Q: The target is a peptidase A2 domain-containing protein from Chromatiales, possibly just one domain of it.

Target sequence: MMLPIPMLADDQITVPMHDKGTATYYVPVSIAGWGTGDFLVDTGASHMAINQAALNSLKANDQADYIKHLIGTLADGGQITVPVYRIASVMIGQDCVLTNVEAAVFPGQTRNILGLSALRQAAPFQFAVDPPTLVLDGCQPDTHTANLD

Starting binder: SPITVDELIRNIKRLFEFVLALVALSQTLPISLEKIERLIRRFIRRKGLDIDVERIMSMIREGKEKGDMKKLRDELEKFFSEAIKKLREKFREQ

In silico complex, binder last:
């Protein structure tokens, strides 16, 4: 006989993940001014990653502001400079709304990545694999643009 | 431990940002007014806020119907600024 488990507080959000093979797990992410796409869940990435086309759409809709550049080292020892933008409005799954998420913009990249800059805002989180599920306990908006005083 | 006035103000600011994000997402995605209202009420319930959701939804509905998002943003900003002002006045009088 199993005892009933008390329900957790209303702040926990569960998002089914899609395994696209080789243990690569994706979730739907929506961004105001762009649309919805599958994002690879990657705790090894420091930033959410998008491509130039997504950035162009976001800028045309006033949904992204430039912050800085990052400098990385390529496998051949060369350096690449990528811009980082603050993305105004992001939704993971159906219910997890985040604001002011930092995203790196990679040239020629088509894969969207949900990295730590987004996941940190929804922490604590669980990466469950049976069934594949992203559990987000801390989804809340940032107050960066709230100048109400 | 009782919630501080500063925490209440922070949560009202968070609600303002949440509402703006939902409105912006609804311009890109087919997010229903019913879903917007449910998410706003969930936020308010979670944070223990006393905010007139019907007034927020009335402004959103009107702004979407008329297609004037800049005016909607200005009205929401004024509404939430007044909510913070009233909260501060209430604690000052206490």
């Amino acid at each position: 006989m199993m005892l009933p488990i008390p329900m957790l507080a209303d702040d926990q959000i569960t998002v089914p993940m899609h395994d696209k093979g080789t243990a690569t797990y994706y979730v739907p992410v929506s961004i105001a001014g762009w649309g919805t796409g599958d994002f690879l869940v990657d705790t090894g990435a420091s930033h959410m990653a998008i491509n130039q086309a997504a950035l162009n759409s976001l800028k045309a809709n006033d949904q992204a502001d430039y912050i800085k550049h990052l400098i990385g080292t390529l496998a051949d020892g060369g350096q690449i400079t990528v811009p980082v933008y603050r993305i105004a409005s992001v939704m993971i799954g159906q219910d997890c709304v985040l604001t002011n998420v930092e995203a790196a913009v990679f040239p020629g990249q088509t894969r969207n990545i949900l990295g730590l800059s987004a996941l940190r805002q929804a922490a604590p989180f669980q990466f469950a694999v049976d069934p594949p599920t992203l559990v987000l306990d801390g989804c809340q908006p940032d107050t960066h643009t709230a100048n109400l005083d | 431990s009782p919630i501080t006035v500063d925490e209440l103000i922070r949560n009202i600011k968070r609600l303002f940002e949440f509402v703006l994000a939902l409105v912006a997402l609804s311009q890109t995605l087919p997010i229903s007014l019913e879903k917007i209202e449910r998410l706003i009420r969930r936020f308010i319930r979670r944070k223990g806020l006393d905010i007139d959701v019907e007034r927020i939804m009335s402004m959103i509905r009107e702004g979407k119907e008329k297609g004037d998002m800049k005016k909607l943003r200005d009205e929401l900003e004024k509404f939430f600024s007044e909510a913070i002002k009233k909260l501060r006045e209430k604690f000052r009088e206490q």

A: All structures and binding changes here are computed predictions, not measurements.

Q: The first step is K13->R in binder helix 1, where lysine packs against target A146 and L148 and forms a salt bridge with D149. Is that an improvement?

A: No; predicted binding is neither better nor worse. Arginine keeps only the L148 contact, so the salt bridge seems dispensable. The parent sequence, meaning the best so far, stays.

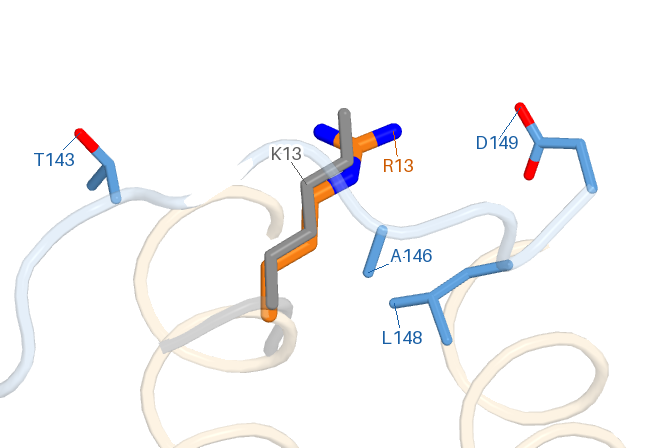
K13->R near target A146, L148 and D149, with the old side chain gray, the new orange and target residues blue. Each close-up shows one of several predicted models, with close polar atoms joined by dashes; the text goes by what most predictions agree on, which may be fewer bonds.

Q: What happens with K13->Y, A21->V and E77->K? Besides K13's contacts, A21 grazes target S89, V97 and T99, and E77 in helix 4 rests against L148.

A: Predicted binding gets much weaker. Y13 meets target T145 and L148, V21 meets T99, and K77 adds a hydrogen bond to D149's backbone. Binder L25 loses target S30 and I31, so added bulk may unseat helix 1, though no single substitution can be blamed.

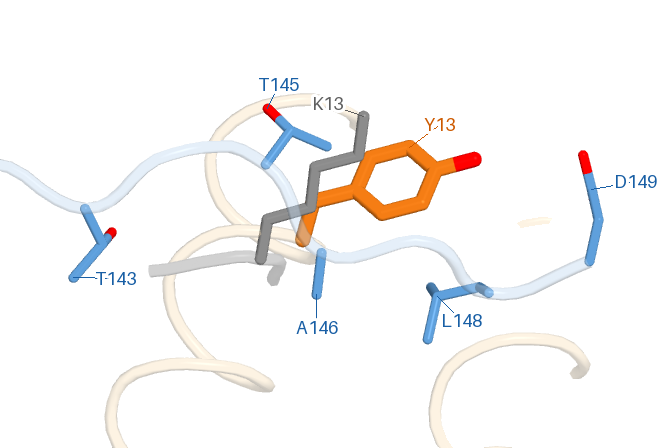
K13->Y near target T145, A146, L148 and D149.

Q: Binder F18 lies against target V97 and P141, F80 skims L148, and R88 pairs with D149. Do F18->A, F80->V and R88->N tighten or loosen binding?

A: Seemingly neither, in the prediction. A18 hardly reaches target P141, V80 packs against L148, and N88 has no lasting contact. Binder L22 moves onto target V97, perhaps compensating for the missing ring.

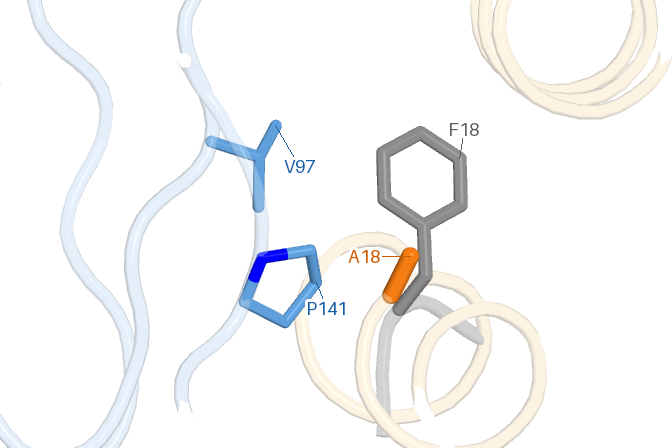
F18->A beside target V97 and P141.

Q: Any penalty from R42->Y, R46->D and F80->K? In helix 2, R42 bonds to target D10's backbone and pairs with D95, while R46 rests on D10 and D11. F80 skims L148.

A: Yes, a large predicted penalty, and the binder shifts. Y42 hydrogen-bonds to target D11, D46 puts a negative charge near that same aspartate, and K80 makes no stable contact. Repulsion at this acidic patch is a plausible contributor.

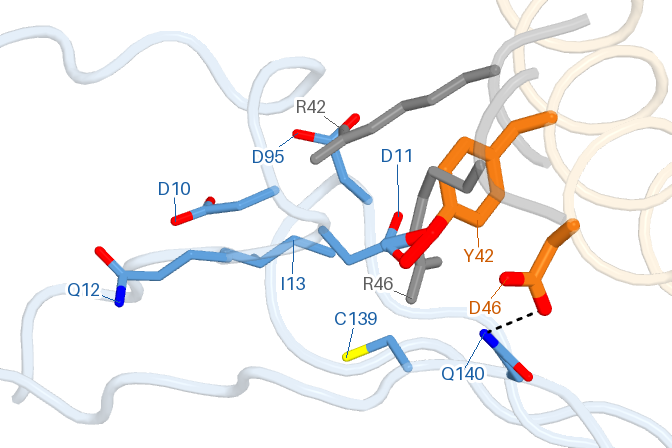
R42->Y and R46->D near target D10, D11 and D95.

Q: If the parent sequence acquires R14->K, F16->Y and L29->I, which way would binding move? R14 touches target T143, F16 covers A146 and L148, and L29, in a loop, meets S30 and G35.

A: Upward, the prediction says. K14 hydrogen-bonds to target Q140, Y16 packs against L148, and I29 against S30. The new bond may help, but credit cannot be divided. All three enter the parent sequence.

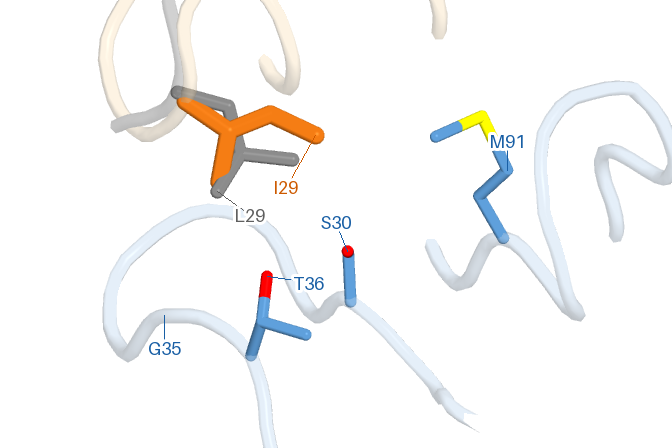
L29->I near target S30 and G35.

Q: Is F18->I, replacing the ring against target V97 and P141, an improvement?

A: No; computed binding is about level, so F18 stays. Isoleucine keeps target P141 while binder L22 takes over V97. As with alanine, a neighbor appears to cover for the smaller side chain.

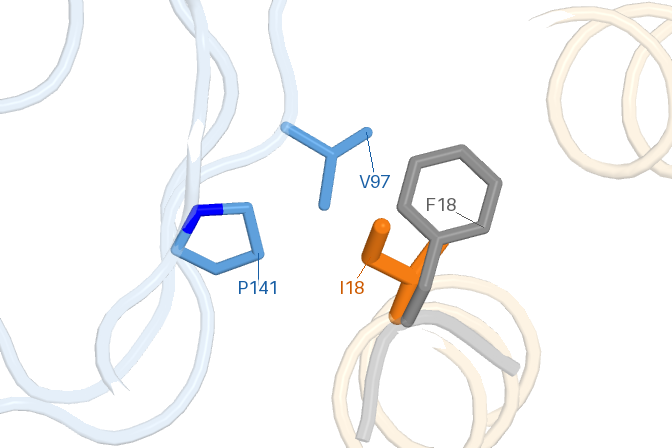
F18->I beside target V97 and P141.

Q: In helix 1, E17 now only brushes target T99, P141, H144 and A146. What happens with E17->M?

A: Predicted binding improves. Methionine packs against target T99, T143 and A146, and binder K13 regains A146. A flexible, nonpolar chain probably suits these methyl-bearing residues better than a carboxylate, which is costly to strip of water. M17 joins the parent sequence.

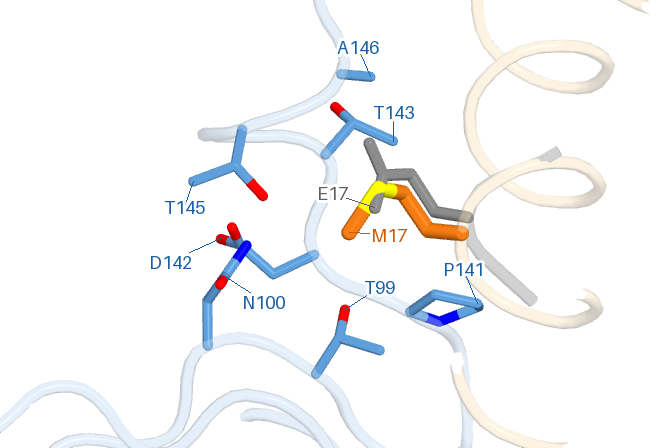
E17->M among target T99, T143 and A146.

Q: Do K14->R, Y16->K and R42->N tighten or loosen binding? K14 bonds to target Q140 and touches P141 and T143, Y16 covers A146 and L148, and R42 bonds to the D10 and Q12 backbones and pairs with D95.

A: They loosen it greatly, by the look of the prediction. None of the new residues holds a contact, the binder shifts, and its K13 loses its partners. Giving up several attachments together is probably too much.

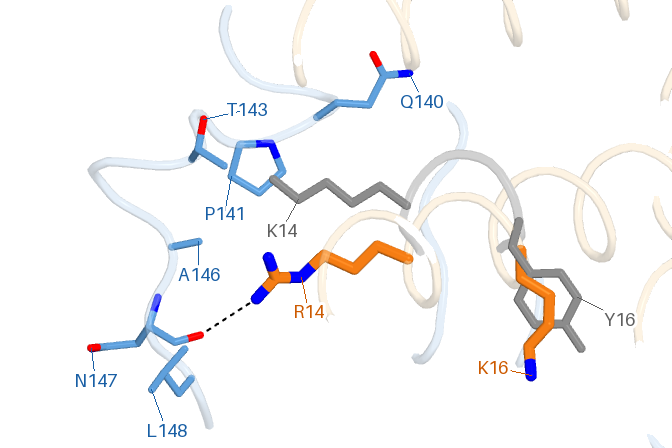
K14->R and Y16->K near target Q140, P141, A146 and L148.

Q: Any penalty from K35->L, F43->I and S81->V? In helix 2, K35 hydrogen-bonds to target Q94 and F43 rests on P141. In helix 4, S81 bonds to L148's backbone.

A: Yes, a large one is predicted. L35 scarcely reaches target Q94, I43 loses P141, and V81 merely packs against L148. These nonpolar side chains cannot replace the hydrogen bonds, which may explain part of the loss.

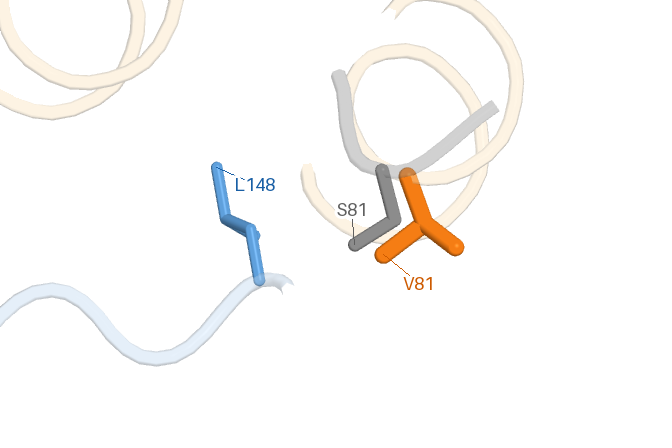
S81->V beside target L148.

Q: Binder A21 grazes target S89, V97 and T99. Which way would A21->L move binding?

A: Sharply downward, most likely: the prediction no longer places the binder with confidence, so there are no new contacts to trust. Helix 1 probably lies too close to the target strands here for leucine, consistent with the earlier valine variant.

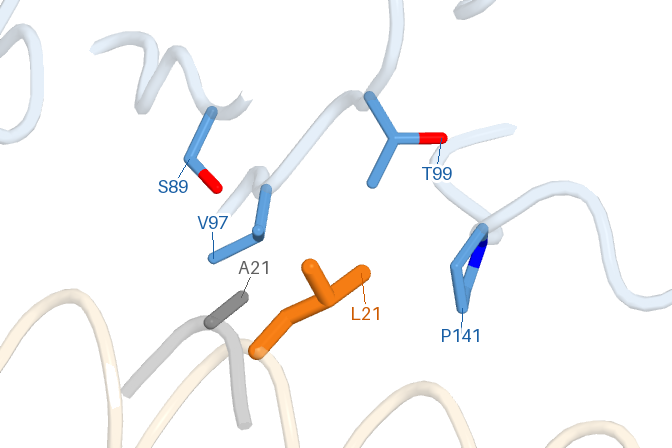
A21->L near target S89, V97 and T99.

Q: Are F43->Y, R46->N and F80->I an improvement? F43 packs against target P141, R46 now forms a salt bridge with D11, and F80 lies against L148.

A: No, a predicted regression. Y43 only brushes target P141, I80 loses L148, and N46 touches D10 and D11, bonding to D10's backbone. Lost charge pairing or thinner packing could each be responsible.

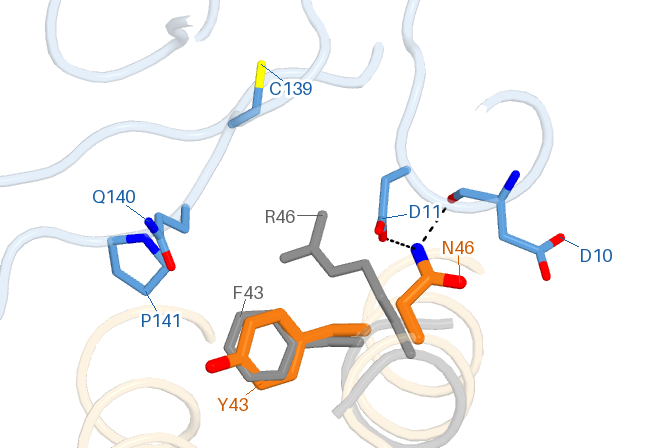
R46->N and F43->Y near target D10, D11 and P141.

Q: Binder K13 now touches target T143 and A146 and pairs with D149. What happens with K13->N?

A: Nothing really; predicted binding is roughly unchanged, and lysine stays. Asparagine keeps only target T143, again suggesting that this salt bridge adds little.

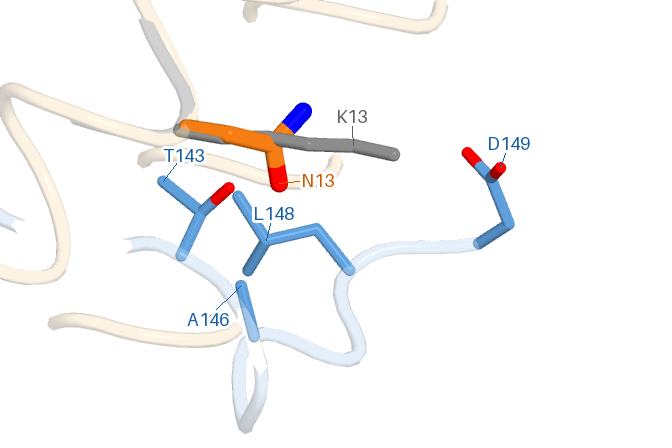
K13->N near target T143, A146 and D149.

Q: Does K13->W, replacing the same lysine, tighten or loosen binding?

A: It loosens it, judging by the prediction. Tryptophan settles on target L148, while binder Y16 and M17 lose A146 and F80 loses L148. Since arginine and asparagine are tolerated, the likely problem is a bulky ring disturbing its neighbors' packing.

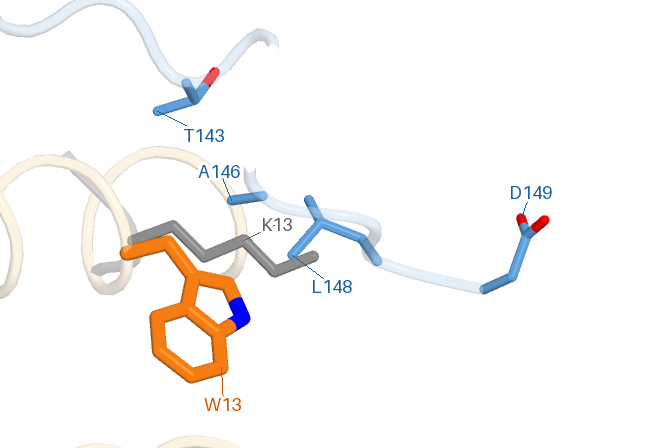
K13->W near target A146, L148 and D149.

Q: Any penalty from F18->Y, T28->W and K35->S? F18 meets target V97 and P141, T28 at the end of helix 1 bonds to G33's backbone, and K35 bonds to Q94.

A: Yes, a predicted penalty. Y18 keeps both contacts, W28 spreads over target A32, G33, W34 and N61, and S35 has no steady partner. The extra packing may not repay the hydrogen bonds lost at binder positions 28 and 35.

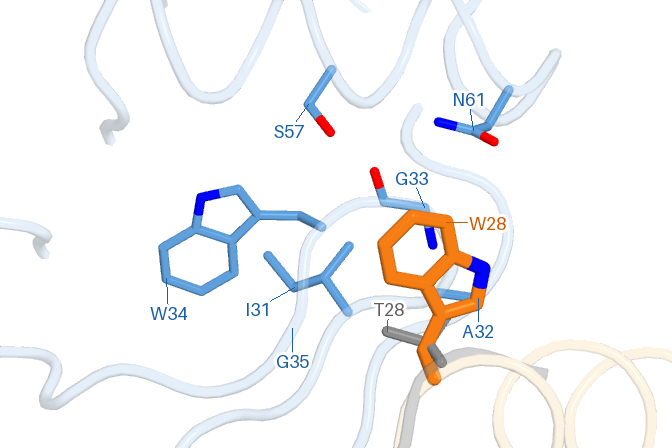
T28->W near target A32, G33, W34 and N61.

Q: Binder K35 bonds to both the side chain and backbone of target Q94. Which way would K35->R move binding?

A: Probably nowhere; the prediction stays flat. Arginine keeps both bonds and adds packing against target Q94, so either long hydrogen-bond donor seems to serve. Lysine remains.

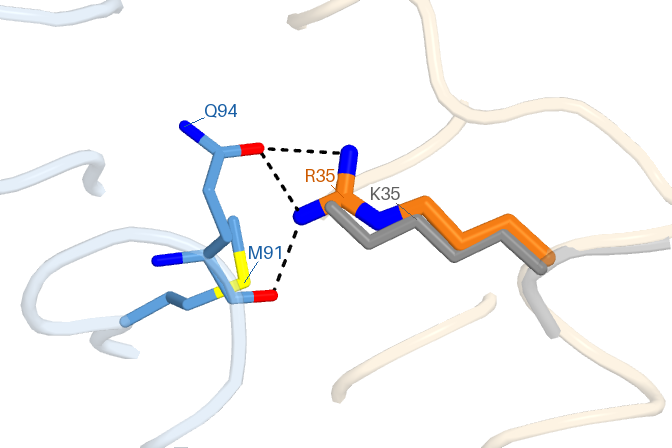
K35->R near target M91 and Q94.

Q: Are Y16->L, F18->V and L25->E an improvement? Y16 covers target A146 and L148, F18 meets V97 and P141, and L25 nestles against S30, I31, A32 and M91.

A: No, a large predicted regression. L16 and V18 lose their contacts. E25 keeps leucine's neighbors and hydrogen-bonds to target S89 and A32's backbone. Burying charge in this largely nonpolar patch may be costly, as may losing the ring at binder position 16.

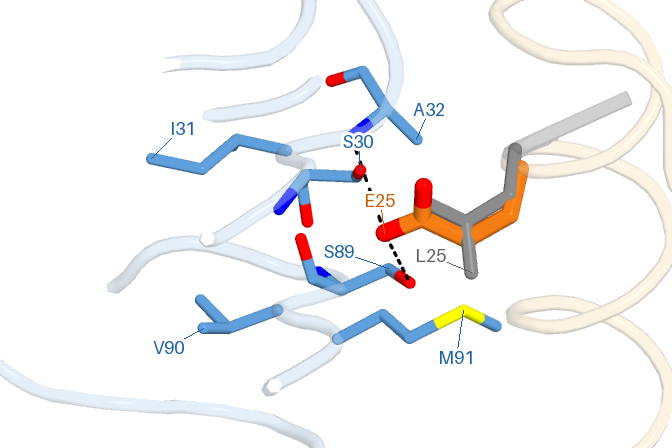
L25->E among target S30, A32, S89 and M91.

Q: What happens with R42->M, given arginine's bonds to the target D10 and Q12 backbones and its salt bridge with D95?

A: Predicted binding is roughly unchanged, and R42 stays. Methionine holds no contact, but binder R46 picks up target D10's backbone, perhaps compensating. Losing R42 alone therefore seems unlikely to explain the earlier large drops.

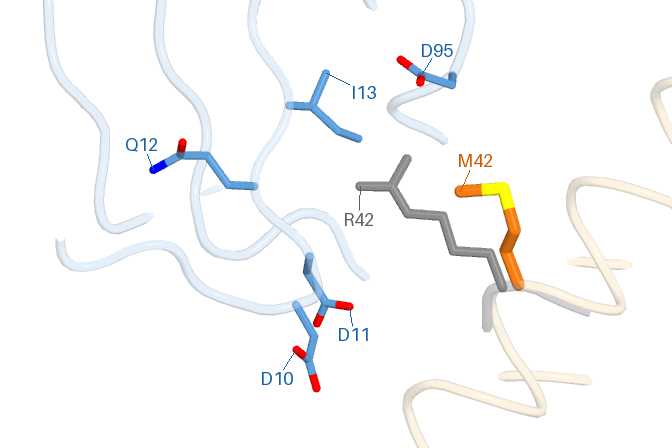
R42->M near target D10, Q12 and D95.

Q: Which design is best overall?

A: The parent sequence carrying R14->K, F16->Y, L29->I and E17->M. Its interface is confidently modelled, and its predicted binding is far better than the start's.

Final binder: SPITVDELIRNIKKLYMFVLALVALSQTIPISLEKIERLIRRFIRRKGLDIDVERIMSMIREGKEKGDMKKLRDELEKFFSEAIKKLREKFREQ

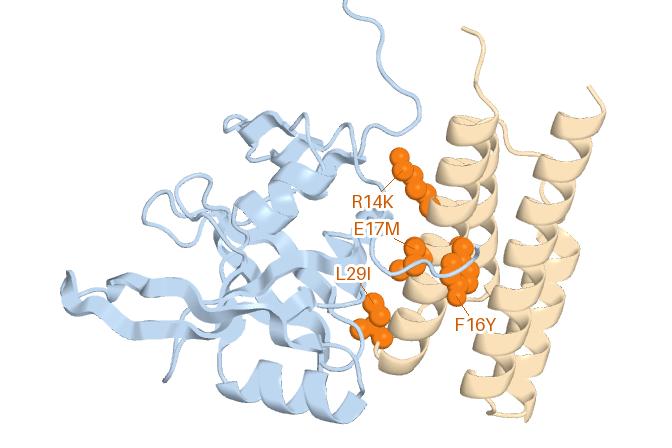
The final complex, target pale blue and binder pale orange, with side chains that differ from the start as orange spheres.

Q: What does this target want from a binder?

A: The predictions favor a closely fitted helix 1. The clearest evidence is for methionine at binder position 17, against target T99, T143 and A146, and a small residue at 21.

Grouped substitutions suggest, less firmly, binder K14 reaching target Q140, an aromatic at 16 over A146 and L148, and nonpolar residues at 25 and 29 near target S30. They also support keeping binder F43 against target P141, a positive residue at 46 near D11, and hydrogen-bond donors at 28, 35 and 81 for target G33, Q94 and L148.

Binder positions 18 and 42 tolerate some other side chains, as does 13, and the salt bridges to target D149 look optional. The predictions disfavor bulk at binder position 21 and large rings at 13 and, more tentatively, acidic residues at 25 or 46.